# Mutating an antibody Fv against mouse m7GpppN-mRNA hydrolase

The target is the Nudix hydrolase domain of m7GpppN-mRNA hydrolase from Mus musculus.

Target sequence: MGVPTYGAIILDETLENVLLVQGYLAKSGWGFPKGKVNKEEAPHDCAAREVFEETGFDIKDYICKDDYIELRINDQLARLYIIPGVPKDTKFNPKTRREIRNIEWFSIEKLPCHRNDMTPKSKLGLAPNKFF

Starting Fv (heavy chain H: and light chain L:, each numbered sequentially): VH: QVQLVQSGAEVKKPGASVKVSCKAFGYTFTDYTIHWVRQAPGQGLEWVGWIYAKSGITRYAQKFQGRVTMTRDTSISTAYMELSRLRSDDTAVYYCARPLTREDKALASWGQGTMVTVSS VL: DIQMTQSPSSVSASVGDRVTIACQASQYINNHLNWYQQRPGKAPQLLIYAASNLYSGVPSRFSGSGSGTDFTLTINSLQPEDFATYYCQQSQTSLFTFGGGTKLEIK

In silico complex, binder last:
């Protein structure tokens, strides 16, 4: 089993747009901010740390620990905590600028389908194939 | 014309649960959140939480976390609020309300209110 | 949570008077401040949204001002039907909070 990854689905005021990050080279596609858990790190701490590193936005006080979507991709867990109602005018500044090229809001309706978007729950009313 | 119609008054004993309904008319139910606000007799307004009808995402005031569950049935354009382990200080009128627009969250449309009385 | 403090808790005034009600947020809320009127026995009704915008059908004697943390509702030329309780409410965050209310009594 691969090392679990944790991150967030950040939604705007309308709940119809999500925040995605774009990396460089092999990671030049758009995806949700997330990353691998450290040894003995709690899932929600990992999510907050990775989202902060990649966007400059601290989700720690917004996390509902039971409010997330999980995906299993090639036996690797990805968990994304749902963070609703973040204003579109929020300033995002990645702490790891060598790793993050851009940060943008995307309409959920325009998200690409992804084979590994096999969510166990559809709490967002999102089609599973609209993630990743 | 937007209209929110709530279920009738309830009398409950301490420790019980109550489930209040809010049926929406005159707009696309799945495009908006539904908020719940309560008011104890002689007291001010207290925000309980919201549910987004499309996705089912909820947020609750910390005071109610663990005791309130908000749900909806999109096939009948109805939102629900269930409050468990009722106490006498849960006696209040419970309102549902809808935001002005999808962007502006001011509560423009209100239900008529549902009186919930909790007594021994 | 963002606390909303209203003042005064009650005010008495005569028909024709100008009344001012204050609302203060515990932290910056931009212009995401809304005002409601509640008449006895009735559901609240939206008056002002985004600090200063009159909701449809609200008489022009109502006005709102302020931004950041300090906000004001003003009623010019008070009318008998304005006997009600007024609430401010912040919508800056996904967790709404109401002020404690201001009861307006007509002399």
């Amino acid at each position: 089993m691969g090392v679990p990854t944790y991150g967030a689905i950040i939604l705007d005021e309308t709940l119809e747009n999500v925040l995605l990050v774009q990396g460089y080279l092999a990671k030049s596609g758009w995806g949700f901010p997330k990353g691998k858990v450290n040894k003995e790190e709690a899932p929600h701490d990992c999510a907050a740390r990775e989202v902060f590193e990649e966007t400059g936005f601290d989700i720690k006080d917004y996390i509902c620990k039971d409010d997330y979507i999980e995906l299993r991709i090639n036996d690797q867990l990805a968990r994304l905590y749902i963070i609703p109602g973040v204003p579109k005018d929020t300033k995002f500044n990645p702490k790891t600028r060598r790793e993050i090229r851009n940060i943008e809001w995307f309409s959920i309706e325009k998200l690409p389908c992804h084979r590994n978007d096999m969510t166990p729950k559809s709490k967002l009313g999102l089609a599973p194939n609209k993630f990743f | 014309q937007v209209q929110l119609v709530q279920s009738g008054a309830e009398v409950k004993k301490p420790g019980a649960s109550v489930k209040v309904s809010c049926k929406a008319f005159g707009y696309t139910f799945t495009d908006y959140t539904i908020h719940w606000v309560r008011q104890a007799p002689g007291q001010g307004l207290e925000w309980v939480g919201w549910i987004y009808a499309k996705s089912g995402i909820t947020r609750y005031a910390q005071k109610f976390q663990g005791r309130v569950t908000m749900t909806r049935d999109t096939s009948i354009s109805t939102a629900y609020m269930e409050l468990s382990r009722l106490r006498s200080d849960d006696t209040a009128v419970y309102y549902c309300a809808r935001p002005l627009t999808r962007e502006d969250k001011a509560l423009a449309s209100w239900g008529q209110g549902t009186m919930v009385t909790v007594s021994s | 949570d963002i606390q909303m403090t209203q003042s005064p808790s009650s005010v008495s005034a005569s028909v024709g008077d100008r009344v001012t009600i204050a609302c203060q947020a515990s932290q910056y809320i931009n212009n995401h401040l809304n005002w409601y009127q509640q008449r006895p026995g009735k559901a609240p009704q939206l008056l002002i949204y985004a600090a200063s915008n009159l909701y449809s059908g609200v008489p022009s004697r109502f006005s709102g001002s302020g931004s950041g943390t300090d906000f004001t509702l003003t009623i010019n030329s008070l009318q008998p039907e304005d006997f009600a309780t007024y609430y401010c409410q912040q919508s800056q965050t996904s967790l709404f909070t109401f002020g404690g209310g201001t009861k307006l009594e007509i002399k």

All structures and outcomes here are computed predictions, not experimental measurements.

## Variant 1

In the starting design, our first reference, H:W50 rests against target L15 and P84, and H:K54 forms a salt bridge with target E16. Is the pair H:W50->R and H:K54->R expected to be affinity-enhancing or affinity-reducing?

Result: Expected to be reducing. No reliable binding pose emerges. Arginine probably suits the nonpolar patch less well than tryptophan, but either mutation could be responsible.

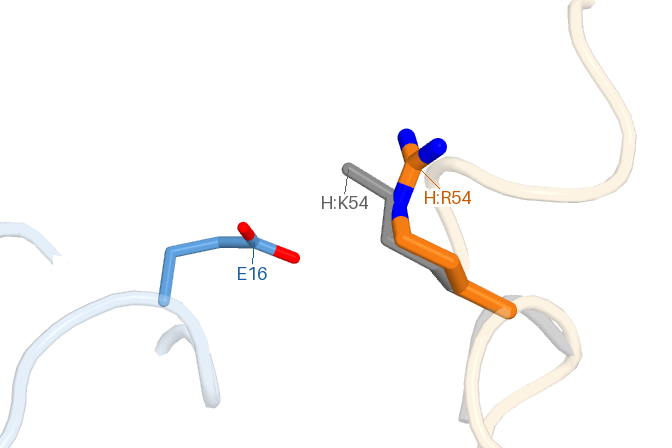
H:K54->R overlaid on the reference pose near target E16, with the old side chain gray, the new one orange and target residues blue. These views use one predicted model apiece and draw its polar contacts as dashes; the text goes by what most predictions agree on, which may be fewer bonds.

## Variant 2

H:Y52 lies against target L15 and hydrogen-bonds to target E16, while L:S94 grazes target P84. Does combining H:Y52->I with L:S94->K reduce predicted affinity?

Result: Yes, it reduces it. The Fv's placement becomes uncertain. Losing the ring or adding a charge near target P84 could each be costly.

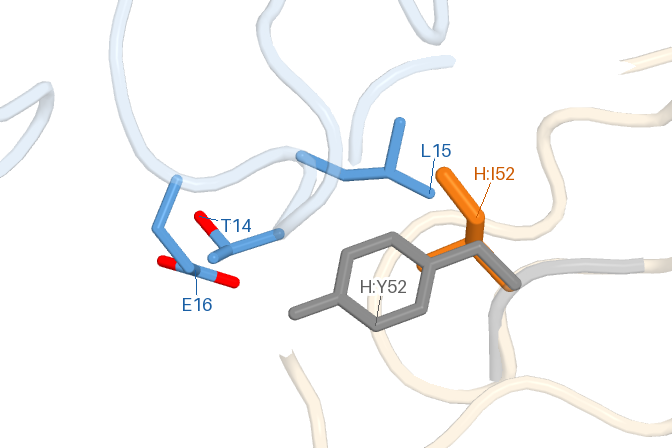
H:Y52->I overlaid on the reference pose, with target T14, L15 and E16.

## Variant 3

H:Y52 contacts target L15 and E16, and L:N30 only brushes target D89. Should you expect H:Y52->H with L:N30->S to boost binding?

Result: No, expect a decline. There is no dependable pose to explain it, and this pair cannot show which mutation matters.

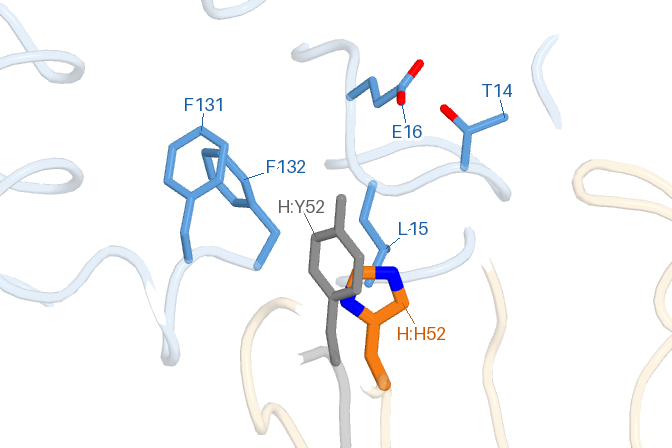
H:Y52->H with target T14, L15, E16, F131 and F132.

## Variant 4

L:S94 makes only glancing contact with target P84. What does L:S94->N do to predicted affinity?

Result: It raises it, and this variant becomes the reference. L:N94 hydrogen-bonds to the backbone of target P84, while H:S55 and H:I57 lose contact with target L124. The longer amide side chain probably reaches a backbone group that serine cannot.

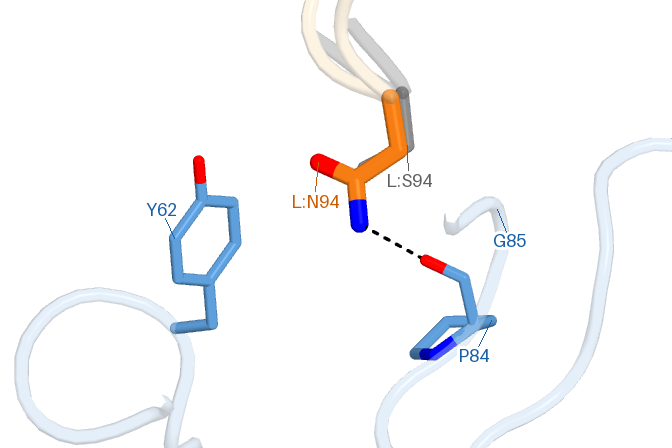
L:S94->N with target Y62, P84 and G85.

## Variant 5

H:K54 lies against target E16 in a salt bridge. Does H:K54->Y raise, lower or preserve predicted binding?

Result: It lowers it sharply. The modelled complex is unreliable. A bulky, neutral ring may fit poorly beside this acidic residue, where a flexible, positive lysine is comfortable.

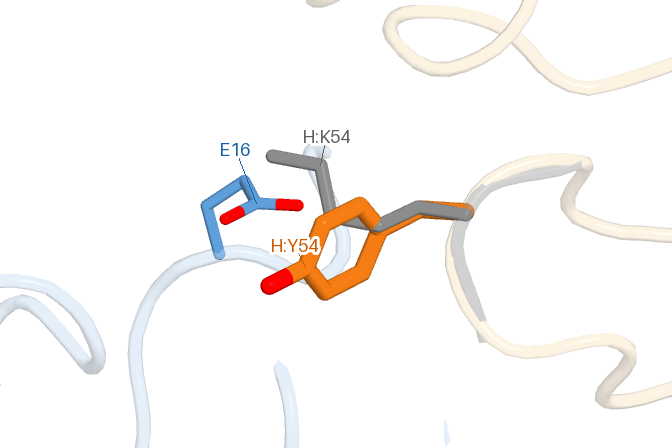
H:K54->Y overlaid on the reference pose, with target E16.

## Variant 6

H:R59 forms a salt bridge with target D67, hydrogen-bonds to the backbone of target I82 and leans on target P84. Is H:R59->K expected to enhance or reduce affinity?

Result: Expected to reduce it greatly. No convincing pose remains. Lysine keeps the charge, so the site probably needs arginine's reach and multiple hydrogen-bond donors.

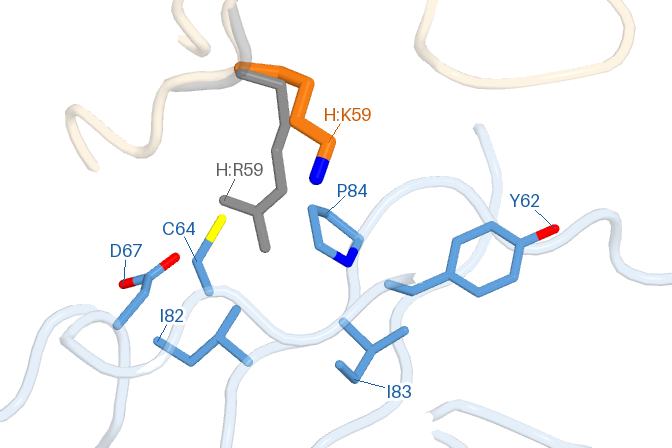
H:R59->K overlaid on the reference pose, with target D67, I82 and P84.

## Variant 7

H:W50 covers target L15 and P84. Does H:W50->S reduce predicted affinity?

Result: Yes, by a wide margin. The Fv has no well-defined placement. Serine is presumably too small and polar to cover this hydrophobic patch.

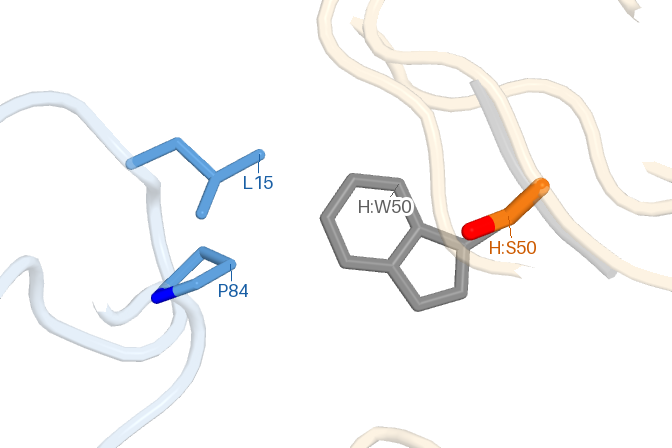
H:W50->S overlaid on the reference pose, with target L15 and P84.

## Variant 8

H:Y52 sits against target L15 and hydrogen-bonds to target E16. Should you expect H:Y52->L to boost binding?

Result: No, expect a steep decline. The pose is uncertain, as with isoleucine in variant 2. A branched aliphatic side chain seems a poor substitute for a flat ring with a polar edge.

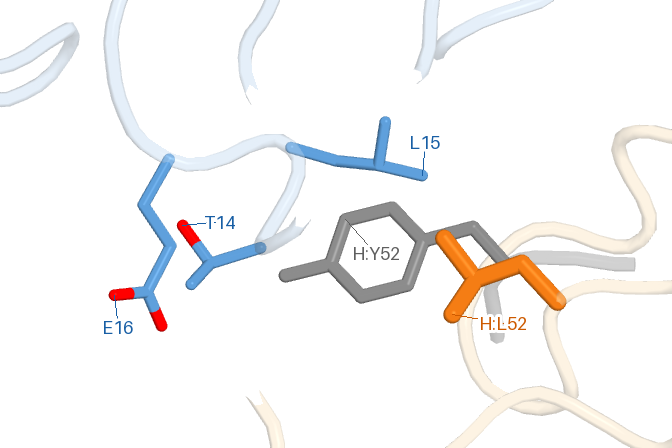
H:Y52->L with target T14, L15 and E16.

## Variant 9

Neither L:N31 nor L:L95 touches the target consistently. What do L:N31->K and L:L95->R together do to predicted affinity?

Result: They raise it, and both join the reference. L:R95 hydrogen-bonds to the backbone of target D61 and I63, while L:K31 makes no lasting contact. Further hydrogen bonds link H:R59 to the backbone of target Y62, L:Q27 to target D61, and the L:Q92 backbone to target Y62. Arginine donating to backbone carbonyls is a plausible cause, though neither mutation is tested alone here.

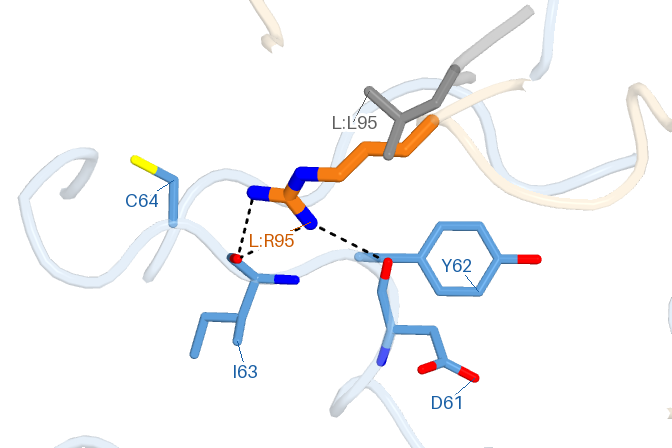
L:L95->R with target D61, Y62, I63 and C64.

## Variant 10

H:R59 now bonds to the backbone of target Y62 and I82, touches target C64 and P84, and pairs with target D67. Does H:R59->H raise, lower or preserve predicted binding?

Result: It lowers it severely. No trustworthy pose results. Histidine, shorter and mostly neutral, probably cannot span these partners.

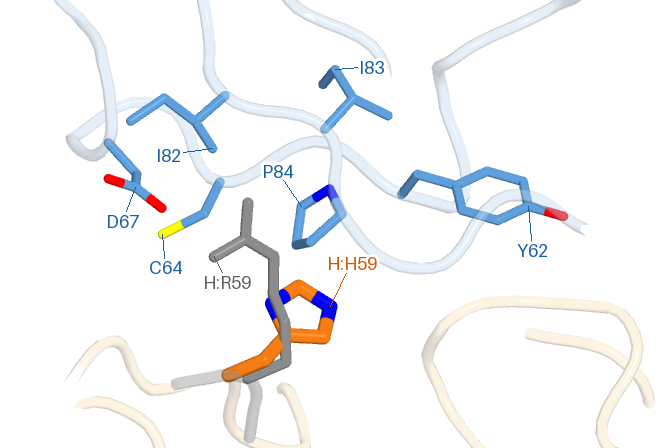
H:R59->H overlaid on the reference pose, with target Y62, C64, D67, I82 and P84.

## Variant 11

L:R95 hydrogen-bonds to the backbone of target D61 and I63. Is L:L95's replacement worth changing again: is L:R95->G expected to enhance or reduce affinity?

Result: Expected to reduce it greatly. The binding geometry becomes unclear. L:K31 is still present, so this variant isolates position L:95. Glycine cannot make arginine's bonds and may also loosen the loop.

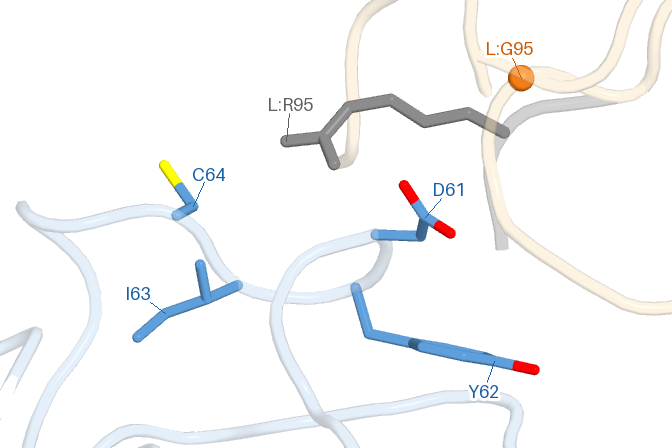
L:R95->G overlaid on the reference pose, with target D61, Y62, I63 and C64.

## Variant 12

H:R59 ties together target Y62, C64, D67, I82 and P84. Does H:R59->L reduce predicted affinity?

Result: Yes, drastically. The Fv cannot be placed with confidence. Leucine offers neither charge nor side-chain hydrogen bonds, suggesting that nonpolar contact alone is insufficient here.

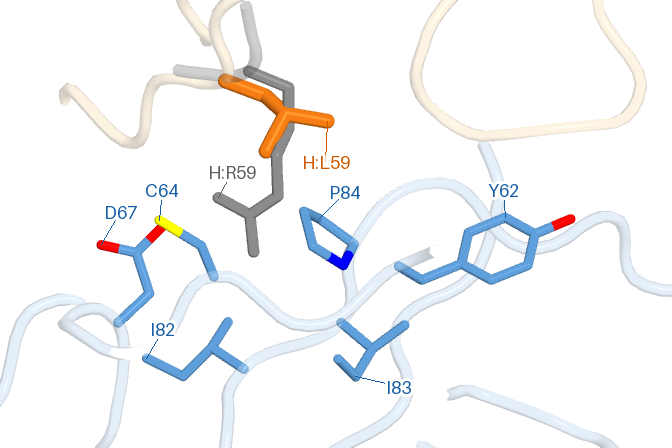
H:R59->L with target Y62, C64, D67, I82 and P84.

## Variant 13

H:R102 forms a salt bridge with target E16 and hydrogen-bonds to the backbone of target T14. Should you expect H:R102->H to boost binding?

Result: No, expect a decline. H:H102 loses both interactions and only skims target E13 and T14. The missing charge pair is the likely cost on this acidic loop.

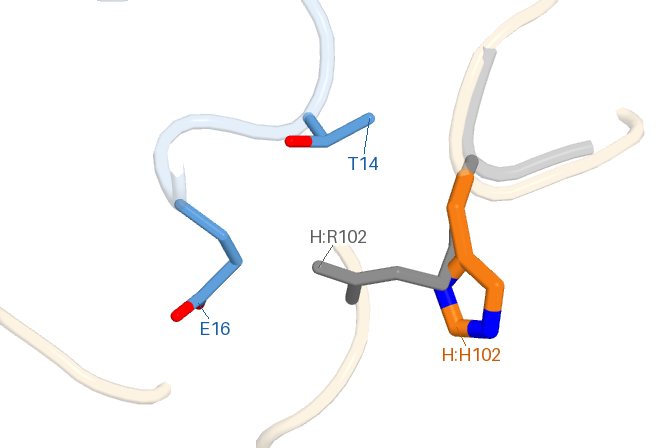
H:R102->H with target T14 and E16.

## Variant 14

In the current reference, L:N30 hydrogen-bonds to target D89. What does L:N30->R do to predicted affinity?

Result: It lowers it. L:R30 merely brushes target D89, T90 and K91, and H:R59 and L:Q92 each lose a hydrogen bond to target Y62. Despite its complementary charge, arginine may be too long to engage this aspartate.

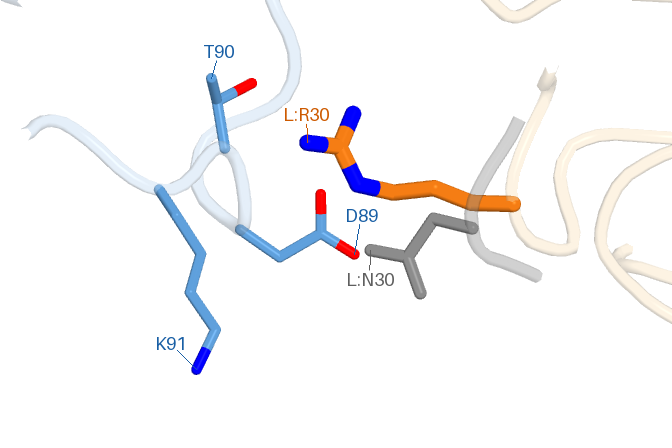
L:N30->R with target D89, T90 and K91.

## Variant 15

L:Q92 hydrogen-bonds to target Y62 through both its backbone and its side chain. Does L:Q92->E raise, lower or preserve predicted binding?

Result: It lowers it. L:E92 keeps only the backbone bond, and L:N30 loses its bond to target D89. Glutamate lacks the amide's donor group, and its charge may be unwelcome on an acidic surface.

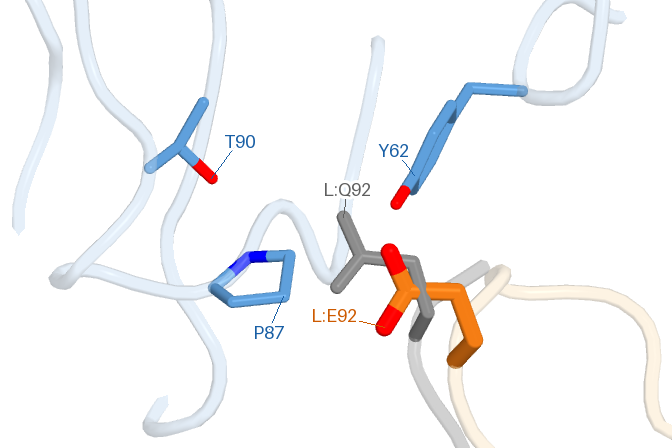
L:Q92->E with target Y62, P87 and T90.

## Variant 16

The reference retains L:Q92 and its bonds to target Y62. Is L:Q92->R expected to be affinity-enhancing or affinity-reducing?

Result: Expected to be reducing. L:R92 hydrogen-bonds to target Y62 and rests on target P87, but its backbone bond disappears. So do the hydrogen bonds from H:R59, H:R102 and L:Q27 to target Y62, T14 and D61, respectively. Accommodating the larger side chain may shift the wider interface.

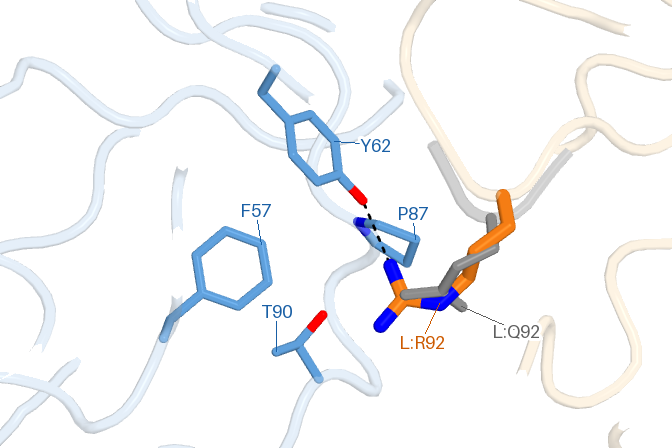
L:Q92->R with target F57, Y62, P87 and T90.

## Variant 17

H:Y52 still rests on target L15 and hydrogen-bonds to target E16. Does H:Y52->H alone reduce predicted affinity?

Result: No, it raises it, and this variant becomes the reference. H:H52 stays against target L15, which H:I57 now also touches. Its bond to target E16 is gone, as are the H:K54 salt bridge and the H:R102 bond to target T14.

A smaller ring may allow closer packing, though the contacts do not fully explain the gain. The decline in variant 3 could reflect L:N30->S or the earlier light chain.

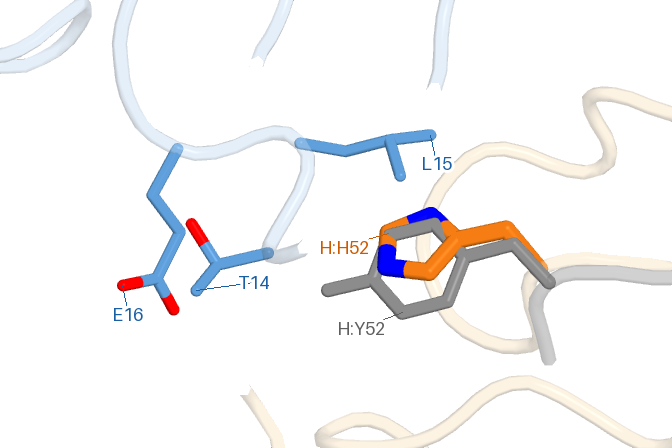
H:Y52->H with target T14, L15 and E16.

## The final design

Variant 17 is the best overall and is predicted to bind far better than the start. It carries H:Y52->H, L:N31->K, L:S94->N and L:L95->R.

Final sequence: VH: QVQLVQSGAEVKKPGASVKVSCKAFGYTFTDYTIHWVRQAPGQGLEWVGWIHAKSGITRYAQKFQGRVTMTRDTSISTAYMELSRLRSDDTAVYYCARPLTREDKALASWGQGTMVTVSS VL: DIQMTQSPSSVSASVGDRVTIACQASQYINKHLNWYQQRPGKAPQLLIYAASNLYSGVPSRFSGSGSGTDFTLTINSLQPEDFATYYCQQSQTNRFTFGGGTKLEIK

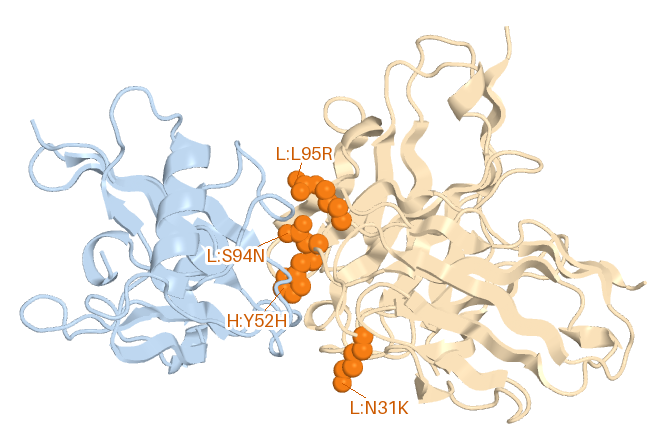
The whole final complex, with the target pale blue, the binder pale orange and side chains that differ from the start as orange spheres.

## What this target wants from a binder

The predictions favor hydrogen-bond donors that reach the target's backbone and acidic side chains. Arginine is preferred at H:59, facing target Y62, D67 and I82, where even lysine is no substitute. It is also favored at L:95, facing target D61 and I63, and at H:102, facing target E16. Neutral amides suit L:94 near target P84, L:92 near target Y62 and L:30 near target D89.

Over target L15 and P84, the predictions favor flat rings: tryptophan at H:50 and, with the final light chain, histidine ahead of tyrosine at H:52.

They disfavor serine at H:50, branched aliphatic residues at H:52, tyrosine in place of H:K54 and glycine at L:95. Positive charge seems to help only where its geometry fits, since arginine at L:30 or L:92 lowers predicted binding, as does glutamate at L:92.